# Designing a minibinder for an Adhaeribacter thioredoxin family protein

The starting design is a 79-residue helical minibinder that rests its first and third helices, and the loop after helix 1, against a thioredoxin family protein from Adhaeribacter. Every structure and binding outcome described here is computed, not measured.

Target sequence: MTTINNEQELTAFFEGSEQAIITYYLEQECEGCEDLLPVYEELSQEPAYQHIKFGLMLAQPGTIAENLVKQREVPFVAIYKNGEMIKCGTVNSEKEYLKMLRRF

Starting design: GPGETPEEADRRHLRSMRGLLSSGYPPSIEELEEAAAALRRIIARAAENPDDEYAEDKRESAEFLLEVFLEELERRRAQ

Co-folded model of the target and the binder:
């Protein structure tokens, strides 16, 4: 996965990408993040998905993503086609993450 | 008529929601209200756009984000 640290990197992440998936997480106050991120990282390396650009973003303090991930205690995931969000939600399992990947 | 249709404006707002979700400062109440209004219009138009293969996914995602933004508005207004 490509780590995204700020708005400028987020904008650059979408340049040159037809299919993109972003996972928002927290290092604390998200128990599901610890269990699920390694699973999503492993899936991001599968040859079947090498045409998808995988981004990982630490939710910033005070943002809606931080509040959402903290409240739900699992990563928030959004998929984009040509820069347009086509699906998003909190994702609590490998099965749900695979549904995101297969929706492109 | 104007240079941007209401549908084009709503798509622009949806694209800009990446910033609202993750920018380094919290959005204003006014920005949240505008985003919620755009999301409601997107939901309403989903049933009217059968040729978009992603219409149902976009509707479901807009409903999800609407709930998130309305919860945030409620929290902000209660303070």

Binder L21, F64, V68 and F69 cover a hydrophobic patch formed by target I64, L68 and F76. Binder S61 hydrogen-bonds to the backbone of target C88, and binder D57 forms salt bridges with target K87 and R103.

All replacements are in the binder. Each variant is compared with the parent sequence, the best design up to that point.

## 1. S23P + P26Y + N49D

In the loop, S23 grazes target E7 and T63, and P26 grazes target G62. N49 makes no lasting contact. Does this variant make a better or a worse binder?

Result: A better binder is predicted, and it becomes the parent sequence. Binder P23 packs against target N6, E7 and M57, and binder Y26 against target G62, while D49 stays clear. Fuller loop packing may explain the gain, though no replacement is isolated.

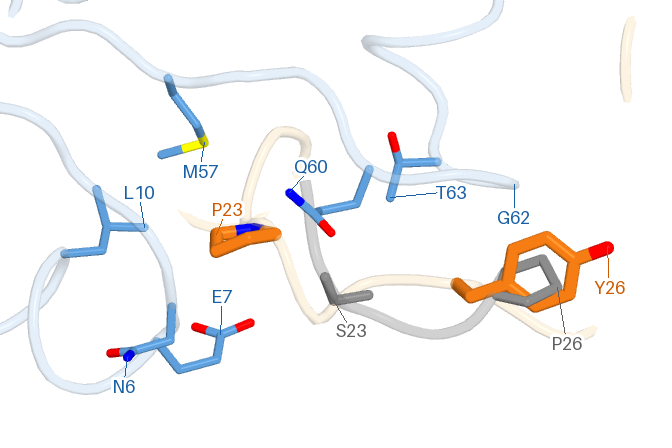
S23P and P26Y near target N6, E7, M57 and G62, with old side chains gray, new ones orange and target residues blue. Here and below, any dashes link polar atoms that lie close in one sampled model; some don't hold up in repeat predictions, and the text doesn't count them.

## 2. E53R + S61T

In helix 3, the E53 backbone hydrogen-bonds to target R103, and S61 bonds to the target C88 backbone. What happens to binding?

Result: It likely falls sharply. Both hydrogen bonds disappear, although binder T61 still touches target K87. Threonine's branch may crowd the strand, and arginine brings a like charge toward target R103.

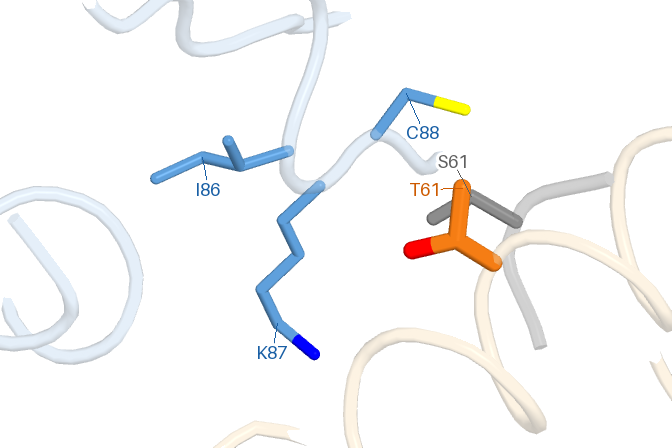
S61T beside target I86, K87 and C88.

## 3. M17W + S61D + E72R

M17 touches target M85, S61 bonds to the target C88 backbone, and E72 lies against target I64. How does complex formation respond?

Result: It is predicted to be strongly disfavoured, and no reliable pose emerges. Aspartate cannot donate serine's hydrogen bond, but either of the bulkier replacements could also be responsible.

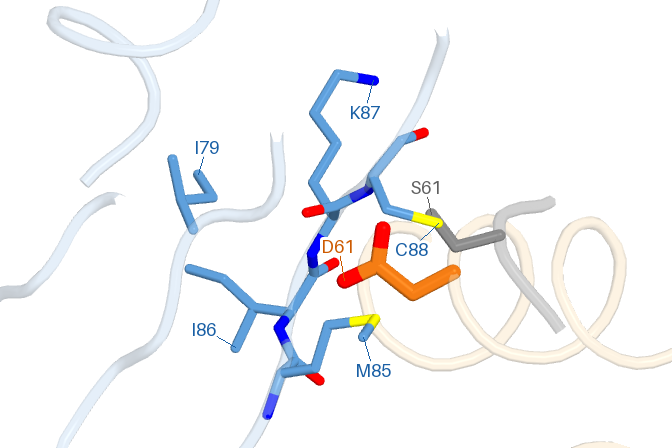
S61D, overlaid on the parent's pose, near target I86, K87 and C88.

## 4. P23F + Y54D + D57A

P23 meets target N6, E7 and M57. Y54 contacts target K81, I86, R103 and F104, and D57 pairs with target K87 and R103. What would you anticipate?

Result: A large predicted decline. Binder F23 reaches further, to target L10 and Q60, and binder D54 pairs with target K81 and R103. These gains may not repay the lost tyrosine packing and D57 salt bridges.

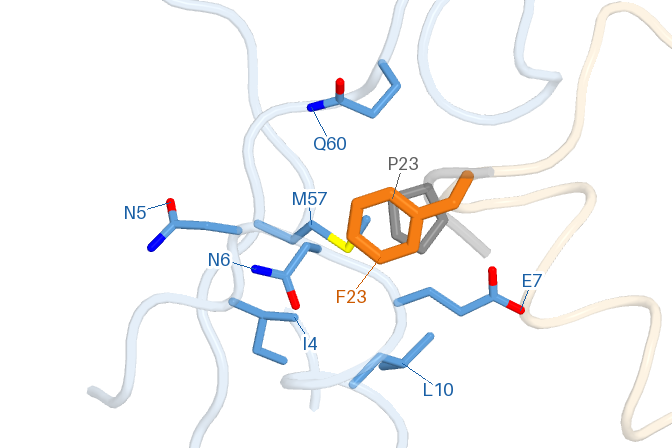
P23F among target N6, E7, L10, M57 and Q60.

## 5. R18E + L32I + F64H

R18 rests on target F14, L32 brushes target I64, and F64 lies against target L68, R72 and F76. Is this a better or a worse binder?

Result: A much worse one, by prediction. Binder E18 moves to target Y80 and M85, I32 loses touch, and H64 keeps only target F76. Polar histidine probably suits the hydrophobic patch poorly, though the charge reversal may contribute.

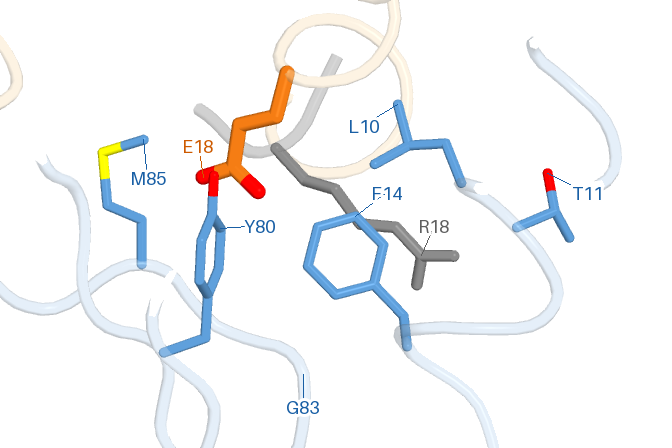
R18E near target F14, Y80 and M85.

## 6. R18A

This variant shortens only R18, the helix 1 residue on target F14. What happens to binding?

Result: It likely goes down. Binder A18 touches target Y80 and makes a backbone hydrogen bond to target Y24, but binder M17 and L21 leave target M85. The long side chain seems to help seat helix 1.

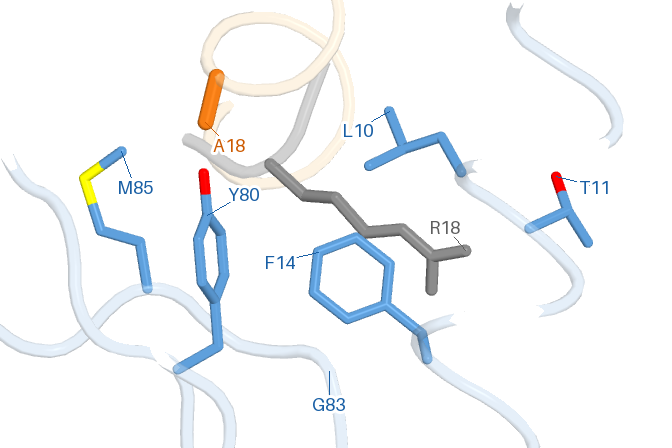
R18A near target F14, Y80 and M85.

## 7. P23E

P23 sits in the loop against target N6, E7 and M57. What does glutamate here do to complex formation?

Result: It is predicted to be disfavoured. Binder E23 keeps only target E7, placing like charges together. Repulsion and lost nonpolar packing are plausible causes.

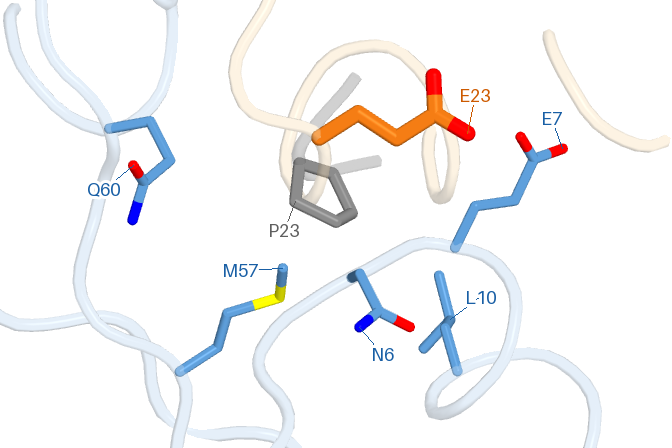
P23E near target N6, E7 and M57.

## 8. D57P + E60Q + L65F

Along helix 3, D57 pairs with target K87 and R103, E60 grazes target K87, and L65 touches target M85 and C88. What outcome would you expect?

Result: A steep predicted decline, with no dependable pose. Proline removes the charge and may distort the helix, while phenylalanine may overfill its space.

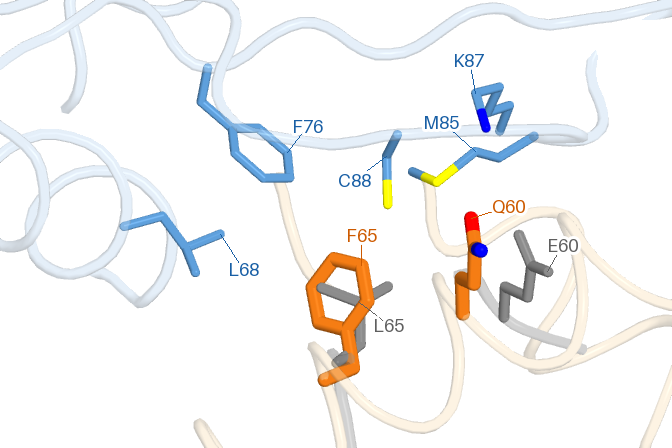
L65F and E60Q near target M85, K87 and C88.

## 9. S61W

The small S61 lies against target K87 and bonds to the target C88 backbone. Does tryptophan make a better or a worse binder?

Result: A far worse binder is predicted. Binder W61 touches target I86 and K87 and bonds to the target I86 backbone instead. Binder M17 and L21 lose target M85, suggesting that the large ring disturbs nearby packing.

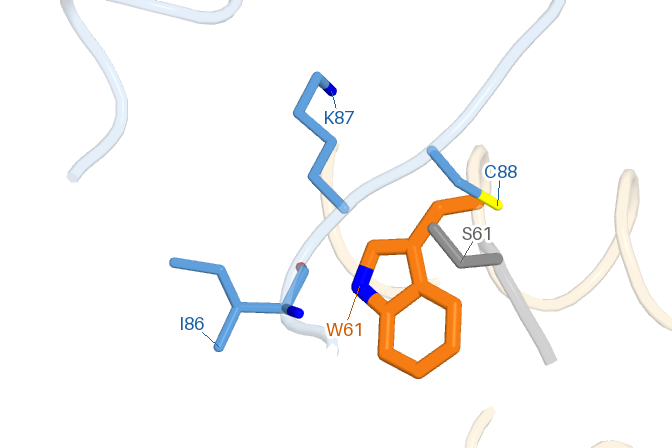
S61W beside target I86, K87 and C88.

## 10. L21A + F69M

L21 nestles against target Y24, A65, F76 and M85, and F69 against target I64. What happens to binding?

Result: It likely drops. Binder M69 retains target I64, but binder A21 reaches only target Y24 and M57. Lost hydrophobic contact at position 21 is the likelier cause, though it is not isolated.

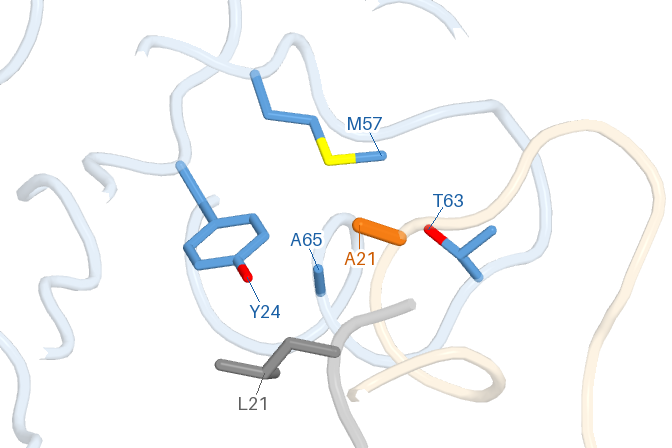
L21A near target Y24, M57 and A65, with the parent overlaid on the new pose.

## 11. Y26F

Y26 lies over target G62. How does removing its hydroxyl affect complex formation?

Result: It is predicted to be essentially unaffected, and the parent sequence stays. Binder F26 covers target G62 and T63, so the ring appears sufficient here.

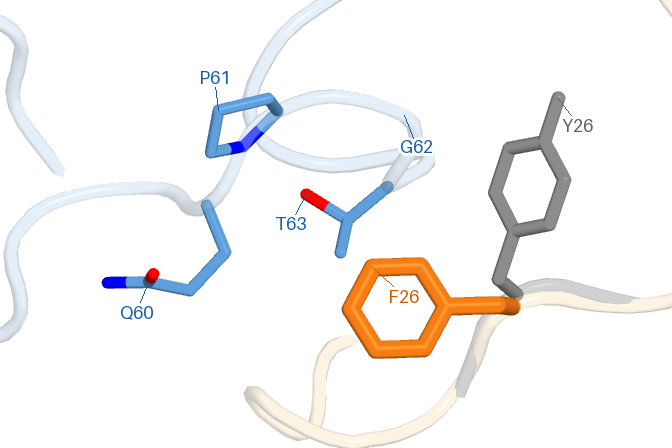
Y26F beside target G62 and T63.

## 12. A38Y

A38, in helix 2, has no lasting contact with the target. What would you anticipate from tyrosine?

Result: A predicted improvement, giving a new parent sequence. Binder Y38 also stays off the target, but the pose shifts. Binder R15 pairs with target E84, and binder R18 leaves target F14 for M85 and a hydrogen bond to the target I86 backbone. The effect seems indirect, and the contacts do not reveal how it arises.

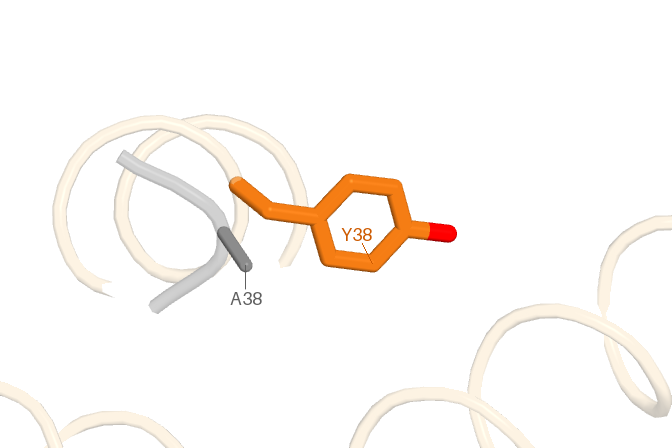
A38Y, with the parent overlaid on the new pose and no target residue close enough to draw.

## 13. R15N + Y25K

R15 in helix 1 forms a salt bridge with target E84, and Y25 in the loop skims target T63. Is this a better or a worse binder?

Result: A better one is predicted, and it becomes the parent sequence. Binder N15 gives up the salt bridge but fits against target E84 and I86, while K25 still skims target T63. A shorter side chain may suit this strand, though either replacement could be responsible.

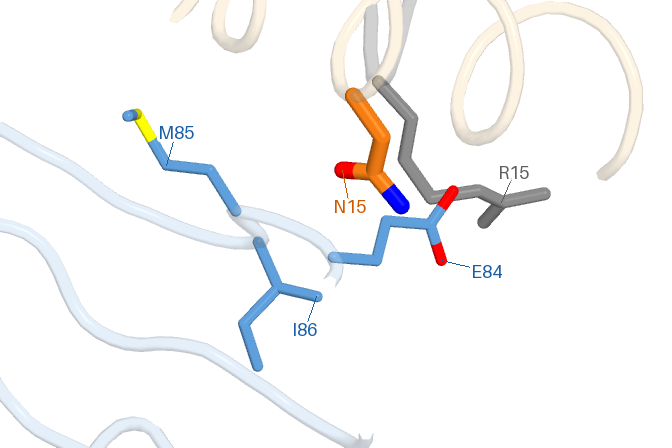
R15N beside target E84, M85 and I86.

## 14. V68F

V68 in helix 3 rests on target L68. What happens to binding with phenylalanine?

Result: It likely falls steeply. Binder F68 adds target G89, but binder F64 loses target C88 and G89, and binder R75 loses its bond to target Q71. The ring appears to displace its neighbour.

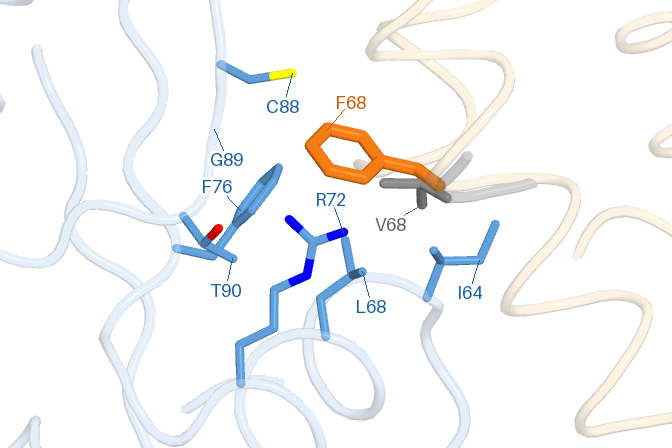
V68F near target L68, F76, C88 and G89.

## 15. F69Y + E71M + R75S

F69 touches target I64, E71 pairs with target R72, and R75 contacts target N67 and hydrogen-bonds to target Q71. How does complex formation fare?

Result: It is predicted to be heavily disfavoured. Binder Y69 keeps target I64, but M71 and S75 lose contact and the pose shifts. The missing polar links probably helped hold the end of helix 3.

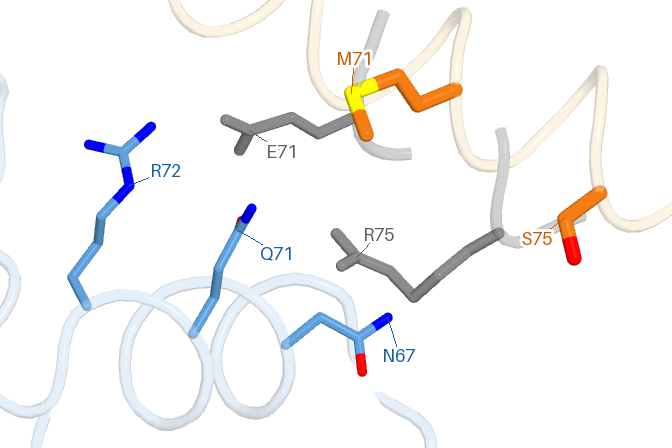
E71M and R75S near target N67, Q71 and R72.

## 16. L21P

At the end of helix 1, L21 now lies on target I64 and F76. What would you expect from proline?

Result: A large predicted decline. Binder P21 meets target Q60 instead, and the shifted pose separates binder N15 from target E84 and I86. Proline lacks leucine's reach and may also distort the helix end.

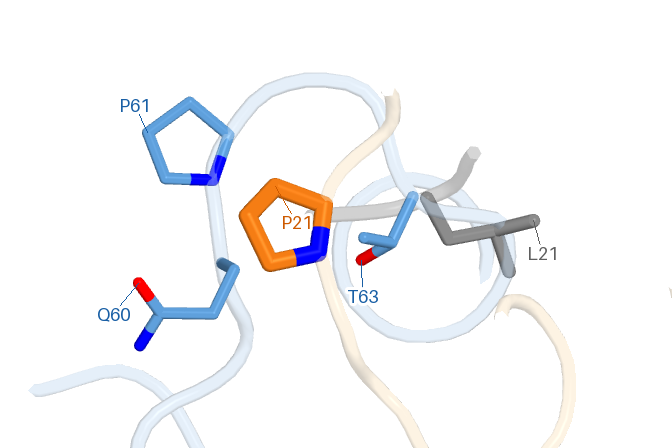
L21P near target Q60, P61 and T63, with the parent overlaid on the new pose.

## 17. P23M + L32F + D57L

P23 now sits against target L10, Y24 and M57. L32 brushes target I64, and D57 pairs with target K87 and R103. Is this a better or a worse binder?

Result: A much worse binder is predicted. In a shifted pose, binder F32 gains target I64, but M23 only grazes target T63 and L57 touches target R103 without a salt bridge. Lost loop packing and lost charge pairing may both matter.

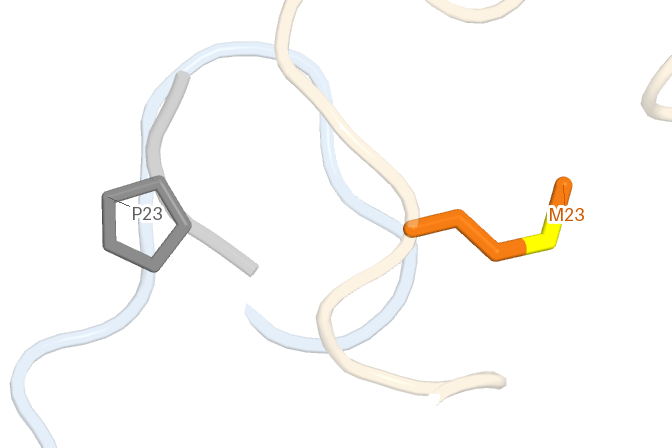
P23M, with the parent overlaid on the new pose and no target residue close enough to draw.

## 18. S22Q + E72L

S22 lightly touches target T63 and M85. E72 lies on target I64 and hydrogen-bonds to target N67. What happens to binding?

Result: It likely drops sharply. Binder Q22 bonds to target Y80, but binder P23 leaves target Y24 and M57. Binder L72 keeps target I64 without the hydrogen bond. Either loss could explain the outcome.

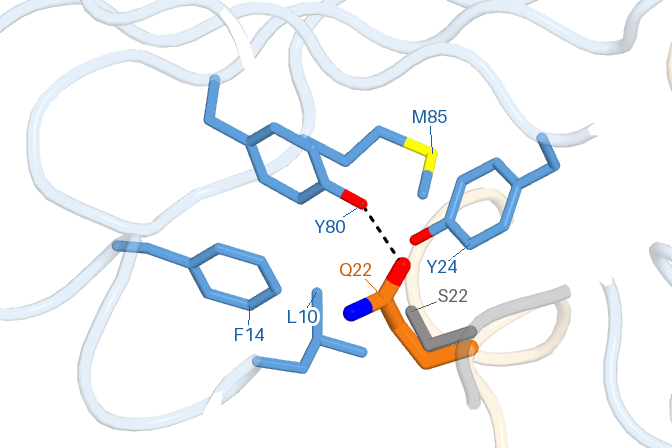
S22Q near target Y24, Y80 and M85.

## 19. N15A + S22N

N15 fits against target E84 and I86, and S22 skims target T63 and M85. What is the effect on complex formation?

Result: It is predicted to be strongly disfavoured. Binder A15 loses contact, N22 meets target L10 and M57, and the shifted pose pulls binder R18 off target M85 and I86. Helix 1 appears to lose its hold on the strand, through either replacement or both.

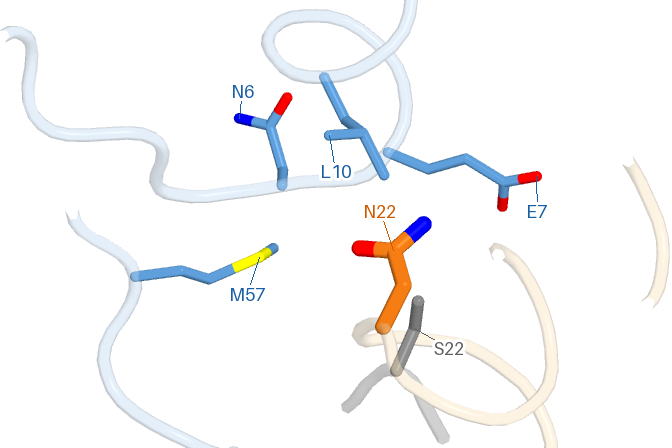
S22N near target L10 and M57, with the parent overlaid on the new pose.

## What this target wants from a binder

Variant 13 is the best design, carrying S23P + P26Y + N49D + A38Y + R15N + Y25K. Its predicted binding is far better than that of the starting design, and its interface is modelled with confidence.

Final design: GPGETPEEADRRHLNSMRGLLSPGKYPSIEELEEAAAYLRRIIARAAEDPDDEYAEDKRESAEFLLEVFLEELERRRAQ

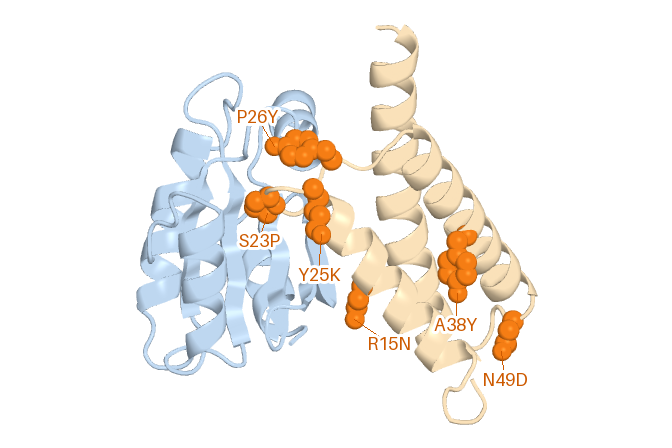
The final complex, with the target pale blue, the binder pale orange and side chains that differ from the start as orange spheres.

The predictions favor a closely fitted hydrophobic centre, with binder L21, F64, V68 and F69 over target I64, L68 and F76. In the loop they favor proline at binder position 23, against target L10, Y24 and M57, and an aromatic ring at 26, over target G62. On helix 1 they favor binder N15 and the long R18 along target E84 to C88. Tyrosine at binder position 38 appears to help indirectly.

Around the rim, the favored designs keep binder D57 paired with target K87 and R103, binder E71 with target R72, and binder E72 and R75 with target N67 and Q71. This evidence comes only from combined replacements, as does the preference for a small serine at binder position 22.

The predictions disfavor extra bulk at binder positions 61 and 68, proline at 21, alanine at 18, and a negative charge at 23 beside target E7. New contacts often come at the expense of existing ones, so side chains that fit without displacing their neighbours fare best in these models.